Biochemist: The target is a bacterial 3-hydroxyacyl-CoA dehydrogenase C-terminal domain-containing protein: MLQATRKEALNLLDLGIASVEDIDQAVIKGLGYPMGPFQLLDLTGIDLAYHVGMEKYQASGNEDDKPSPTIVEKFNKGEWGKKVGKGFYTY

The starting minibinder is: SLRGIVEFFVDSIRKIVDFLPDEAAEVTRDAVEAVLENANDAEIVIEKVEDAIRKHKEYLERHGEPNEVVEQMIELLKVFLDWVKEYKRSQ

Here is the predicted structure of the unmutated complex.
């Protein structure tokens, strides 16, 4: 059984294949994980994920390290997660 | 499984540990080592996670100013703690 990763979850979302909620529930129910990747992003901060991703991208020059368009959009909108009341979910 | 819970949260912690202040990062790395070494004993894992939470809170008190990354690590550790406690209760 393959484990879902943050990168694969964001790719599925960006391609429009599945919703935020459906991906998180598939990970929780299907893999038995404590929480889904988007719940975790909201907990730890989308702004942190943006900065980590940008540091990796700048260091590698690899387009595959570039933060997903959704992460960039939410960062720019100030939708940074639970700490600000909105990320992938509303709190 | 307990090891599965530990590995999930350790992976999550490792994504952000390098963005912590040096003292808090060291506390976090010590805690990761301890929980991995004891990933078959929920009581010890609980003790080590509680100790890590306390040390991060003490860090914030000593420095007298907020640190968003330290605060986010505390919240992640609290969720980790809740999952290990629930695992232990279910045994």
């Amino acid at each position: 059984m393959l484990q879902a990763t943050r990168k694969e979850a964001l790719n599925l979302l960006d391609l429009g294949i599945a919703s935020v909620e459906d991906i998180d529930q598939a990970v929780i129910k299907g893999l038995g994980y404590p929480m889904g990747p988007f719940q975790l992003l909201d907990l730890t901060g989308i702004d942190l994920a943006y900065h980590v991703g940008m540091e990796k991208y700048q260091a590698s020059g690899n387009e595959d390290d570039k933060p997903s368009p959704t992460i960039v959009e939410k960062f720019n909108k100030g939708e940074w997660g639970k700490k600000v009341g909105k990320g992938f979910y509303t709190y | 499984s307990l090891r599965g819970i530990v590995e999930f949260f350790v992976d999550s912690i490792r994504k952000i540990v390098d963005f912590l202040p040096d003292e808090a990062a060291e506390v976090t790395r010590d805690a990761v080592e301890a929980v991995l070494e004891n990933a078959n004993d929920a009581e010890i894992v609980i003790e080590k996670v509680e100790d890590a939470i306390r040390k991060h809170k003490e860090y914030l008190e000593r420095h007298g100013e907020p640190n968003e990354v330290v605060e986010q690590m505390i919240e992640l550790l609290k969720v980790f703690l809740d999952w290990v406690k629930e695992y232990k209760r279910s045994q």

Structural biologist: All the structures and binding effects here are computed, not measured.

Biochemist: Is binding lost with tryptophan in place of the binder's Glu68?

Structural biologist: Yes, predicted binding declines. Glu68, on helix 4, forms a salt bridge with the target's Lys83, though it lies near the like-charged Asp47. Tryptophan cannot keep that bridge, and the candidate has no reliable pose to explain more. The starting design remains the baseline.

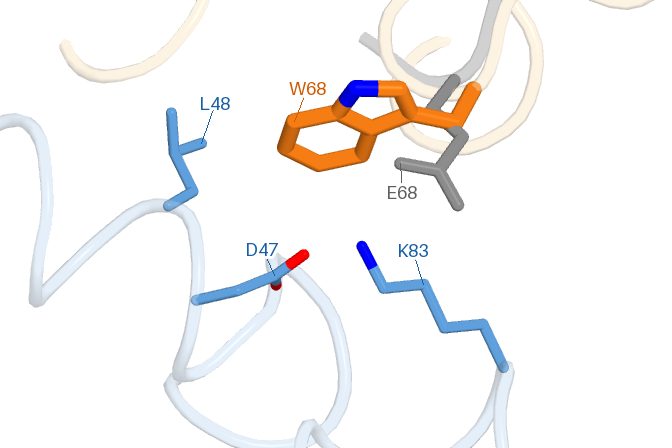
Tryptophan in place of Glu68 near the target's Asp47, Leu48 and Lys83, with the old side chain gray, the new one orange and target residues blue. Here and below, any dashes link polar atoms that lie close in one sampled model; some don't hold up in repeat predictions, and the text doesn't count them.

Biochemist: Does methionine in place of Val79, also on helix 4, improve affinity?

Structural biologist: No, predicted affinity drops, so valine stays. It rests against the target's Leu43. The longer methionine may crowd that spot, but its placement is too uncertain to tell.

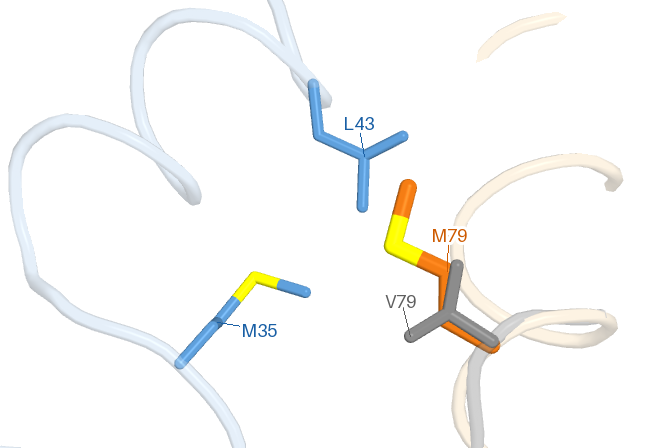
Methionine in place of Val79, overlaid on the earlier pose, near the target's Met35 and Leu43.

Biochemist: Tell me what alanine in place of Val79 does to affinity.

Structural biologist: It raises predicted affinity, giving a new baseline. Alanine only grazes the target's Leu43, while the binder's Gln72 gains contact with the target's Leu48. A smaller side chain may let helix 4 settle better.

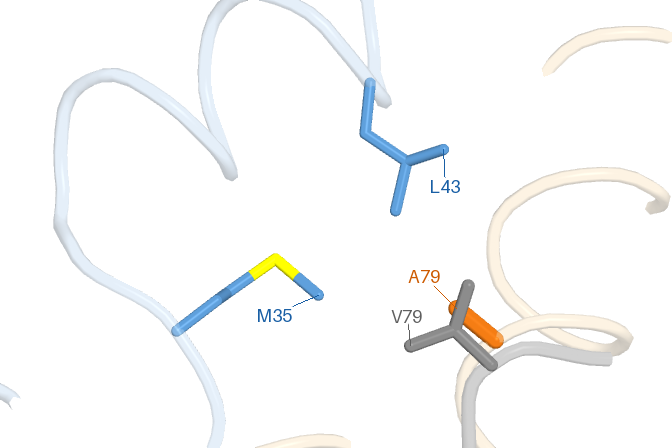
Alanine in place of Val79, near the target's Met35 and Leu43.

Biochemist: On helix 1, do glutamate in place of Asp11, glutamate in place of Lys15 and arginine in place of Phe19 compromise binding?

Structural biologist: No, they bring a large predicted improvement and join the baseline. Glu11 keeps aspartate's contact with the target's Leu2 and adds hydrogen bonds to the backbone of Met1 and Leu2. Where lysine simply lay against the target's Gln3, Glu15 hydrogen-bonds to it, pairs with Arg6 and touches Val52. Arg19 trades phenylalanine's contact with the target's Val52 for Leu48 and forms a salt bridge with Glu55. Better charge matching probably helps, though no substitution can take sole credit.

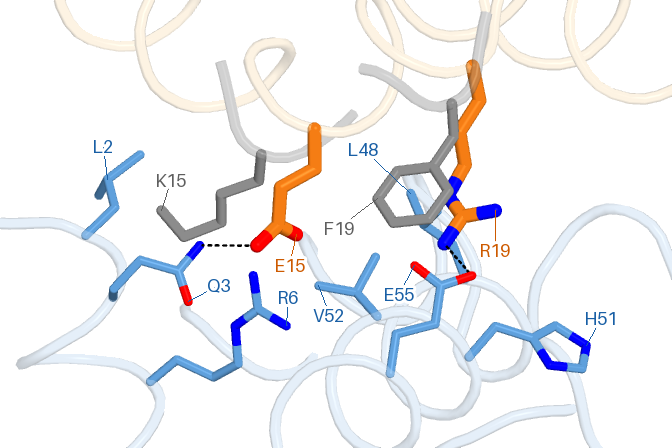
Glutamate in place of Lys15 and arginine in place of Phe19, near the target's Gln3, Arg6, Leu48, Val52 and Glu55.

Biochemist: Does the binder stick better with glutamine in place of Phe8, asparagine in place of Ser12 and tyrosine in place of Arg19?

Structural biologist: No, predicted binding is far worse, and the baseline stands. Phe8 nestles among the target's Leu2, Tyr33, Pro34, Met35 and Leu40. Glutamine hydrogen-bonds to the Met35 backbone but loses Leu2. Asn12 meets the target's Leu40 as serine does, and Tyr19 exchanges the Glu55 salt bridge for a hydrogen bond. Amides may suit this greasy surface poorly, but the effects cannot be separated.

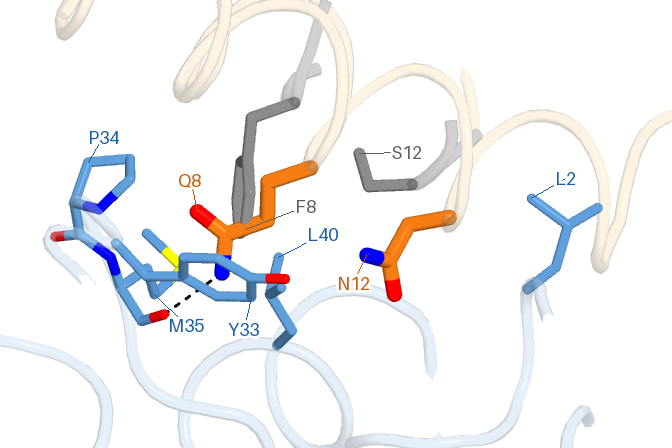
Glutamine in place of Phe8 and asparagine in place of Ser12, near the target's Leu2, Tyr33, Pro34, Met35 and Leu40.

Biochemist: Is binding lost with valine in place of Glu15?

Structural biologist: Yes, predicted binding falls sharply, so glutamate stays. Short, uncharged valine hardly reaches the target's Gln3 and Arg6, forfeiting the hydrogen bond and salt bridge. This position seems to need reach and negative charge.

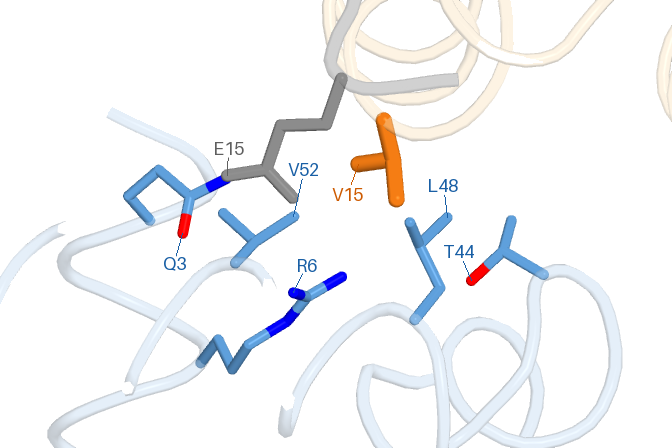
Valine in place of Glu15, near the target's Gln3, Arg6, Leu48 and Val52.

Biochemist: Does alanine in place of Ser12 improve affinity?

Structural biologist: Yes, modelled affinity improves, and this becomes the baseline. Both residues touch the target's Leu40, whose hydrocarbon side chain probably prefers a methyl to a polar group. The binder's Phe9 also gains contact with the target's Pro34 and Met35, although Glu15 loses its hydrogen bond to the target's Gln3.

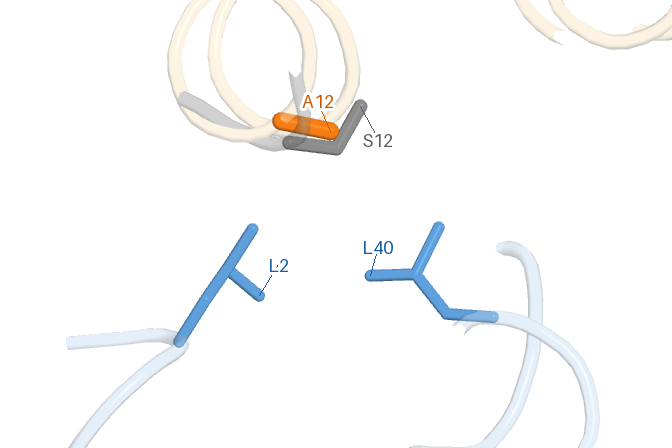
Alanine in place of Ser12, near the target's Leu2 and Leu40.

Biochemist: What does tyrosine in place of Phe9 do to affinity?

Structural biologist: It lowers predicted affinity, so phenylalanine stays. Either ring lies against the target's loop at Pro34 and Met35, and the contacts don't explain the drop.

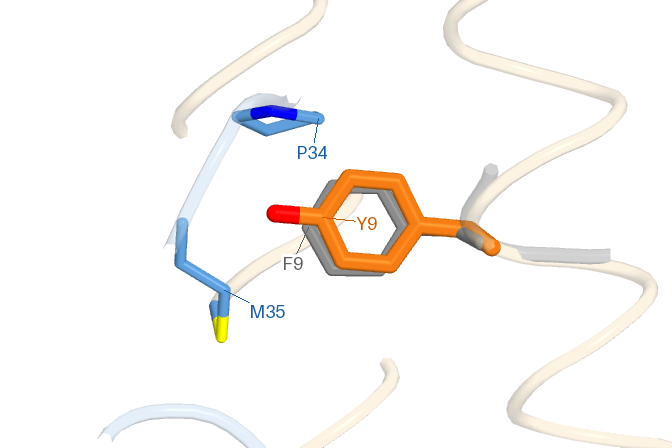
Tyrosine in place of Phe9, near the target's Pro34 and Met35.

Biochemist: Do tyrosine in place of Arg19, tyrosine in place of Glu68 and arginine in place of Gln72 compromise binding?

Structural biologist: No, together they are a predicted improvement and are carried forward. Tyr19 gives up the salt bridge to the target's Glu55 but keeps contact with Val52. Tyr68 loses the bridge to the target's Lys83, but lies against Asp47 and Leu48 without glutamate's charge repulsion. Arg72 retains glutamine's hydrogen bond to the target's Thr44 backbone and adds a salt bridge with Asp47. Turning repulsion into attraction there may help, though each substitution's share is unknown.

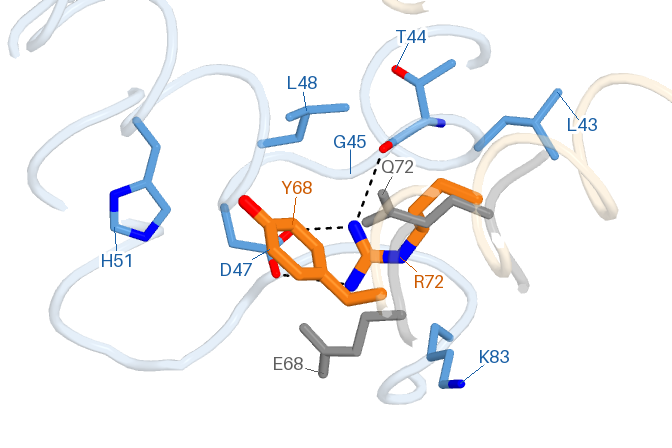
Arginine in place of Gln72 and tyrosine in place of Glu68, near the target's Thr44, Asp47, Leu48 and Lys83.

Biochemist: Does methionine in place of Phe9 make the binder stick better?

Structural biologist: No, computed binding is much worse, and the substitution is dropped. Methionine finds no lasting hold on the target, whereas the flat, rigid ring covers Pro34 and Met35. The binder's Arg72 also loses its bridge to the target's Asp47 and approaches the like-charged Lys83.

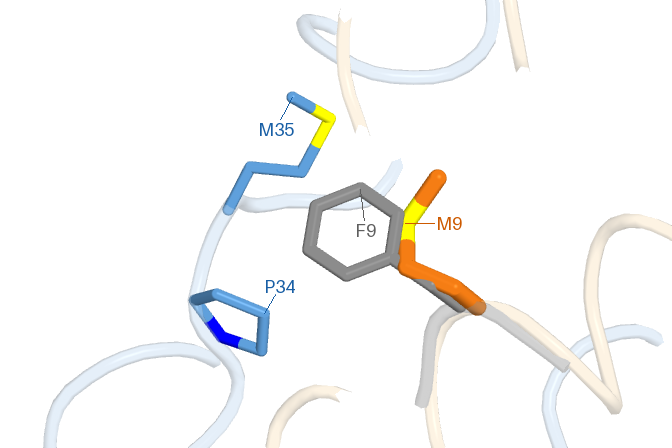
Methionine in place of Phe9, near the target's Pro34 and Met35.

Biochemist: Is binding lost with tyrosine in place of Phe8, valine in place of Ile16 and glutamine in place of Tyr19?

Structural biologist: Yes, predicted binding declines, so none is kept. Tyr8 preserves phenylalanine's contacts and adds a hydrogen bond to the target's Met35 backbone. Val16 still meets the target's Leu48, and Gln19 its Val52. Those smaller side chains may bury less surface, but the contacts identify no culprit.

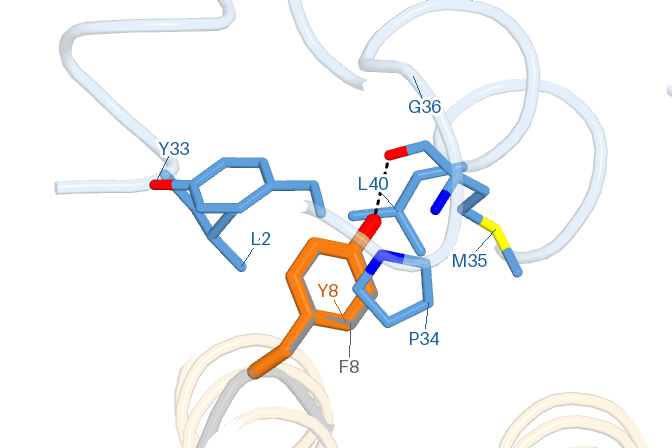
Tyrosine in place of Phe8, near the target's Leu2, Tyr33, Pro34 and Met35.

Biochemist: On the present baseline, does tyrosine in place of Phe9 improve affinity?

Structural biologist: No, predicted affinity drops steeply, and the baseline holds. The ring still touches the target's Pro34 and Met35, so lost contact is not the explanation. Perhaps the hydroxyl is costly to bury against these nonpolar residues.

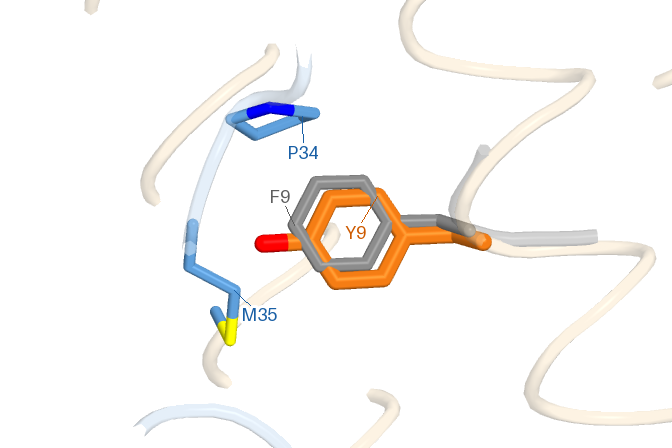
Tyrosine in place of Phe9, beside the target's Pro34 and Met35.

Biochemist: Tell me what alanine in place of Glu75 does to affinity.

Structural biologist: It raises computed affinity, and this candidate becomes the baseline. Both side chains merely brush the target's Leu43, so the contacts offer no clear reason. Removing a charge beside leucine, or stabilizing helix 4, could contribute.

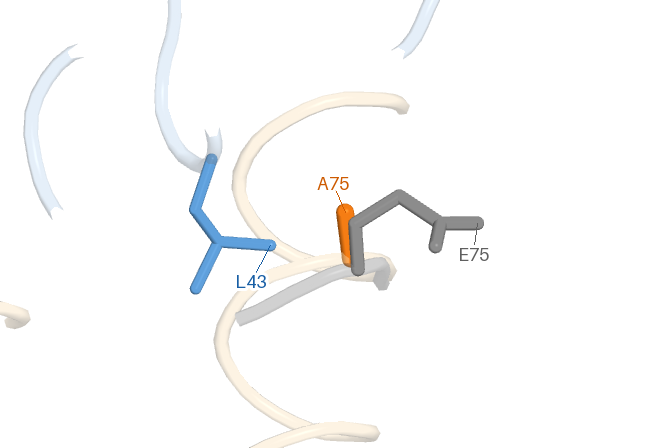
Alanine in place of Glu75, near the target's Leu43.

Biochemist: Does alanine in place of Leu76 compromise binding?

Structural biologist: Yes, in the prediction it does, so leucine stays. Leu76 sits against the target's Thr44, while alanine only skims Leu43. The binder's Ile16 picks up contact with Thr44, apparently too little to replace leucine's bulk.

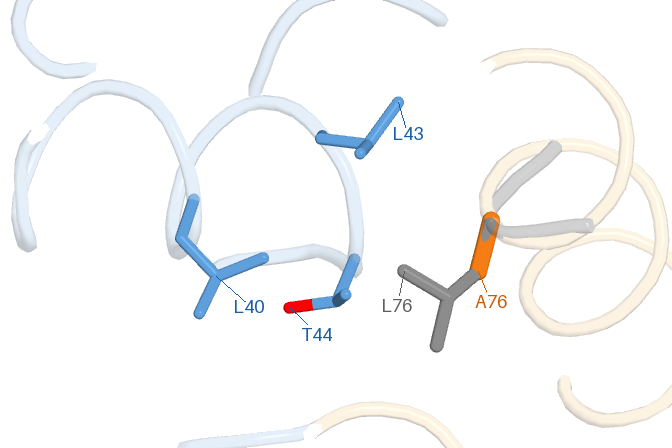
Alanine in place of Leu76, near the target's Leu40, Leu43 and Thr44.

Biochemist: Does tyrosine in place of Arg72 make the binder stick better?

Structural biologist: No, predicted binding worsens, and arginine is kept. Its links to the target's Thr44 and Asp47 disappear and the binder shifts, with tyrosine hydrogen-bonding to the target's Arg6 and leaning on Leu48 and Val52. The binder's Phe9 and Ala12 lose the target's Pro34 and Leu40, respectively. The Thr44 hydrogen bond, which glutamine also makes, may help hold the pose.

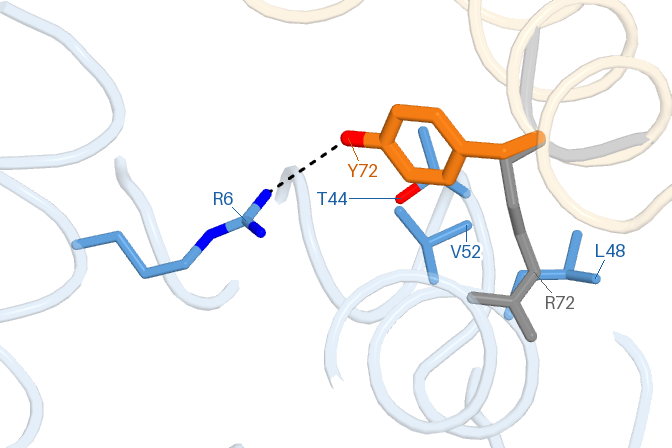
Tyrosine in place of Arg72, with the old binder overlaid on the new pose, near the target's Arg6, Thr44, Leu48 and Val52.

Biochemist: Is binding lost with valine in place of Glu11?

Structural biologist: Yes, modelled binding declines, so glutamate stays. Valine still touches the target's Leu2 but cannot accept hydrogen bonds from the backbone of Met1 and Leu2. The binder's Glu15 also slips off the target's Gln3.

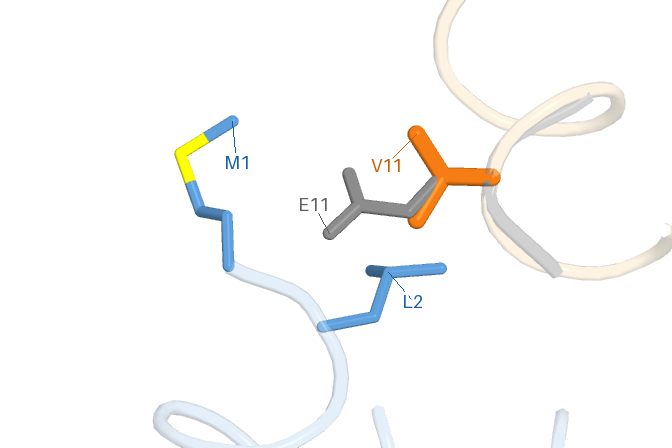
Valine in place of Glu11, near the target's Met1 and Leu2.

Biochemist: Which design is best overall?

Structural biologist: The candidate that adds alanine in place of Glu75, with a confidently modelled interface and far better predicted binding than the start: SLRGIVEFFVEAIREIVDYLPDEAAEVTRDAVEAVLENANDAEIVIEKVEDAIRKHKEYLERHGEPNYVVERMIALLKAFLDWVKEYKRSQ

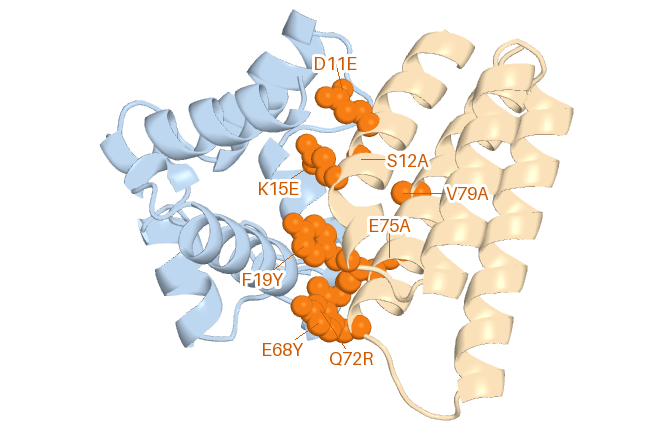
The final complex, with the target pale blue, the binder pale orange and side chains that differ from the start as orange spheres.

Biochemist: What does this target want from a binder?

Structural biologist: The predictions favor a nonpolar center on helices 1 and 4. The binder's Phe8, Phe9 and Trp83 gather around the target's Pro34 loop. Its Ala12, Ile16 and Leu76 meet the target's Leu40, Leu48 and Thr44, respectively, while small alanines suit positions 75 and 79 near the target's Leu43.

Around that center, they favor complementary polar groups: Glu11 for the target's N-terminal backbone, Glu15 for its Arg6, and Arg72 for its Thr44 and Asp47. The binder's Glu71 pairs with the target's Lys83. Tyr19 and Tyr68 cover the target's Val52 and Leu48, though their individual value is unresolved.

The predictions argue against tyrosine or methionine at binder position 9, valine at 11 or 15, tryptophan at 68, tyrosine at 72, alanine at 76 and methionine at 79.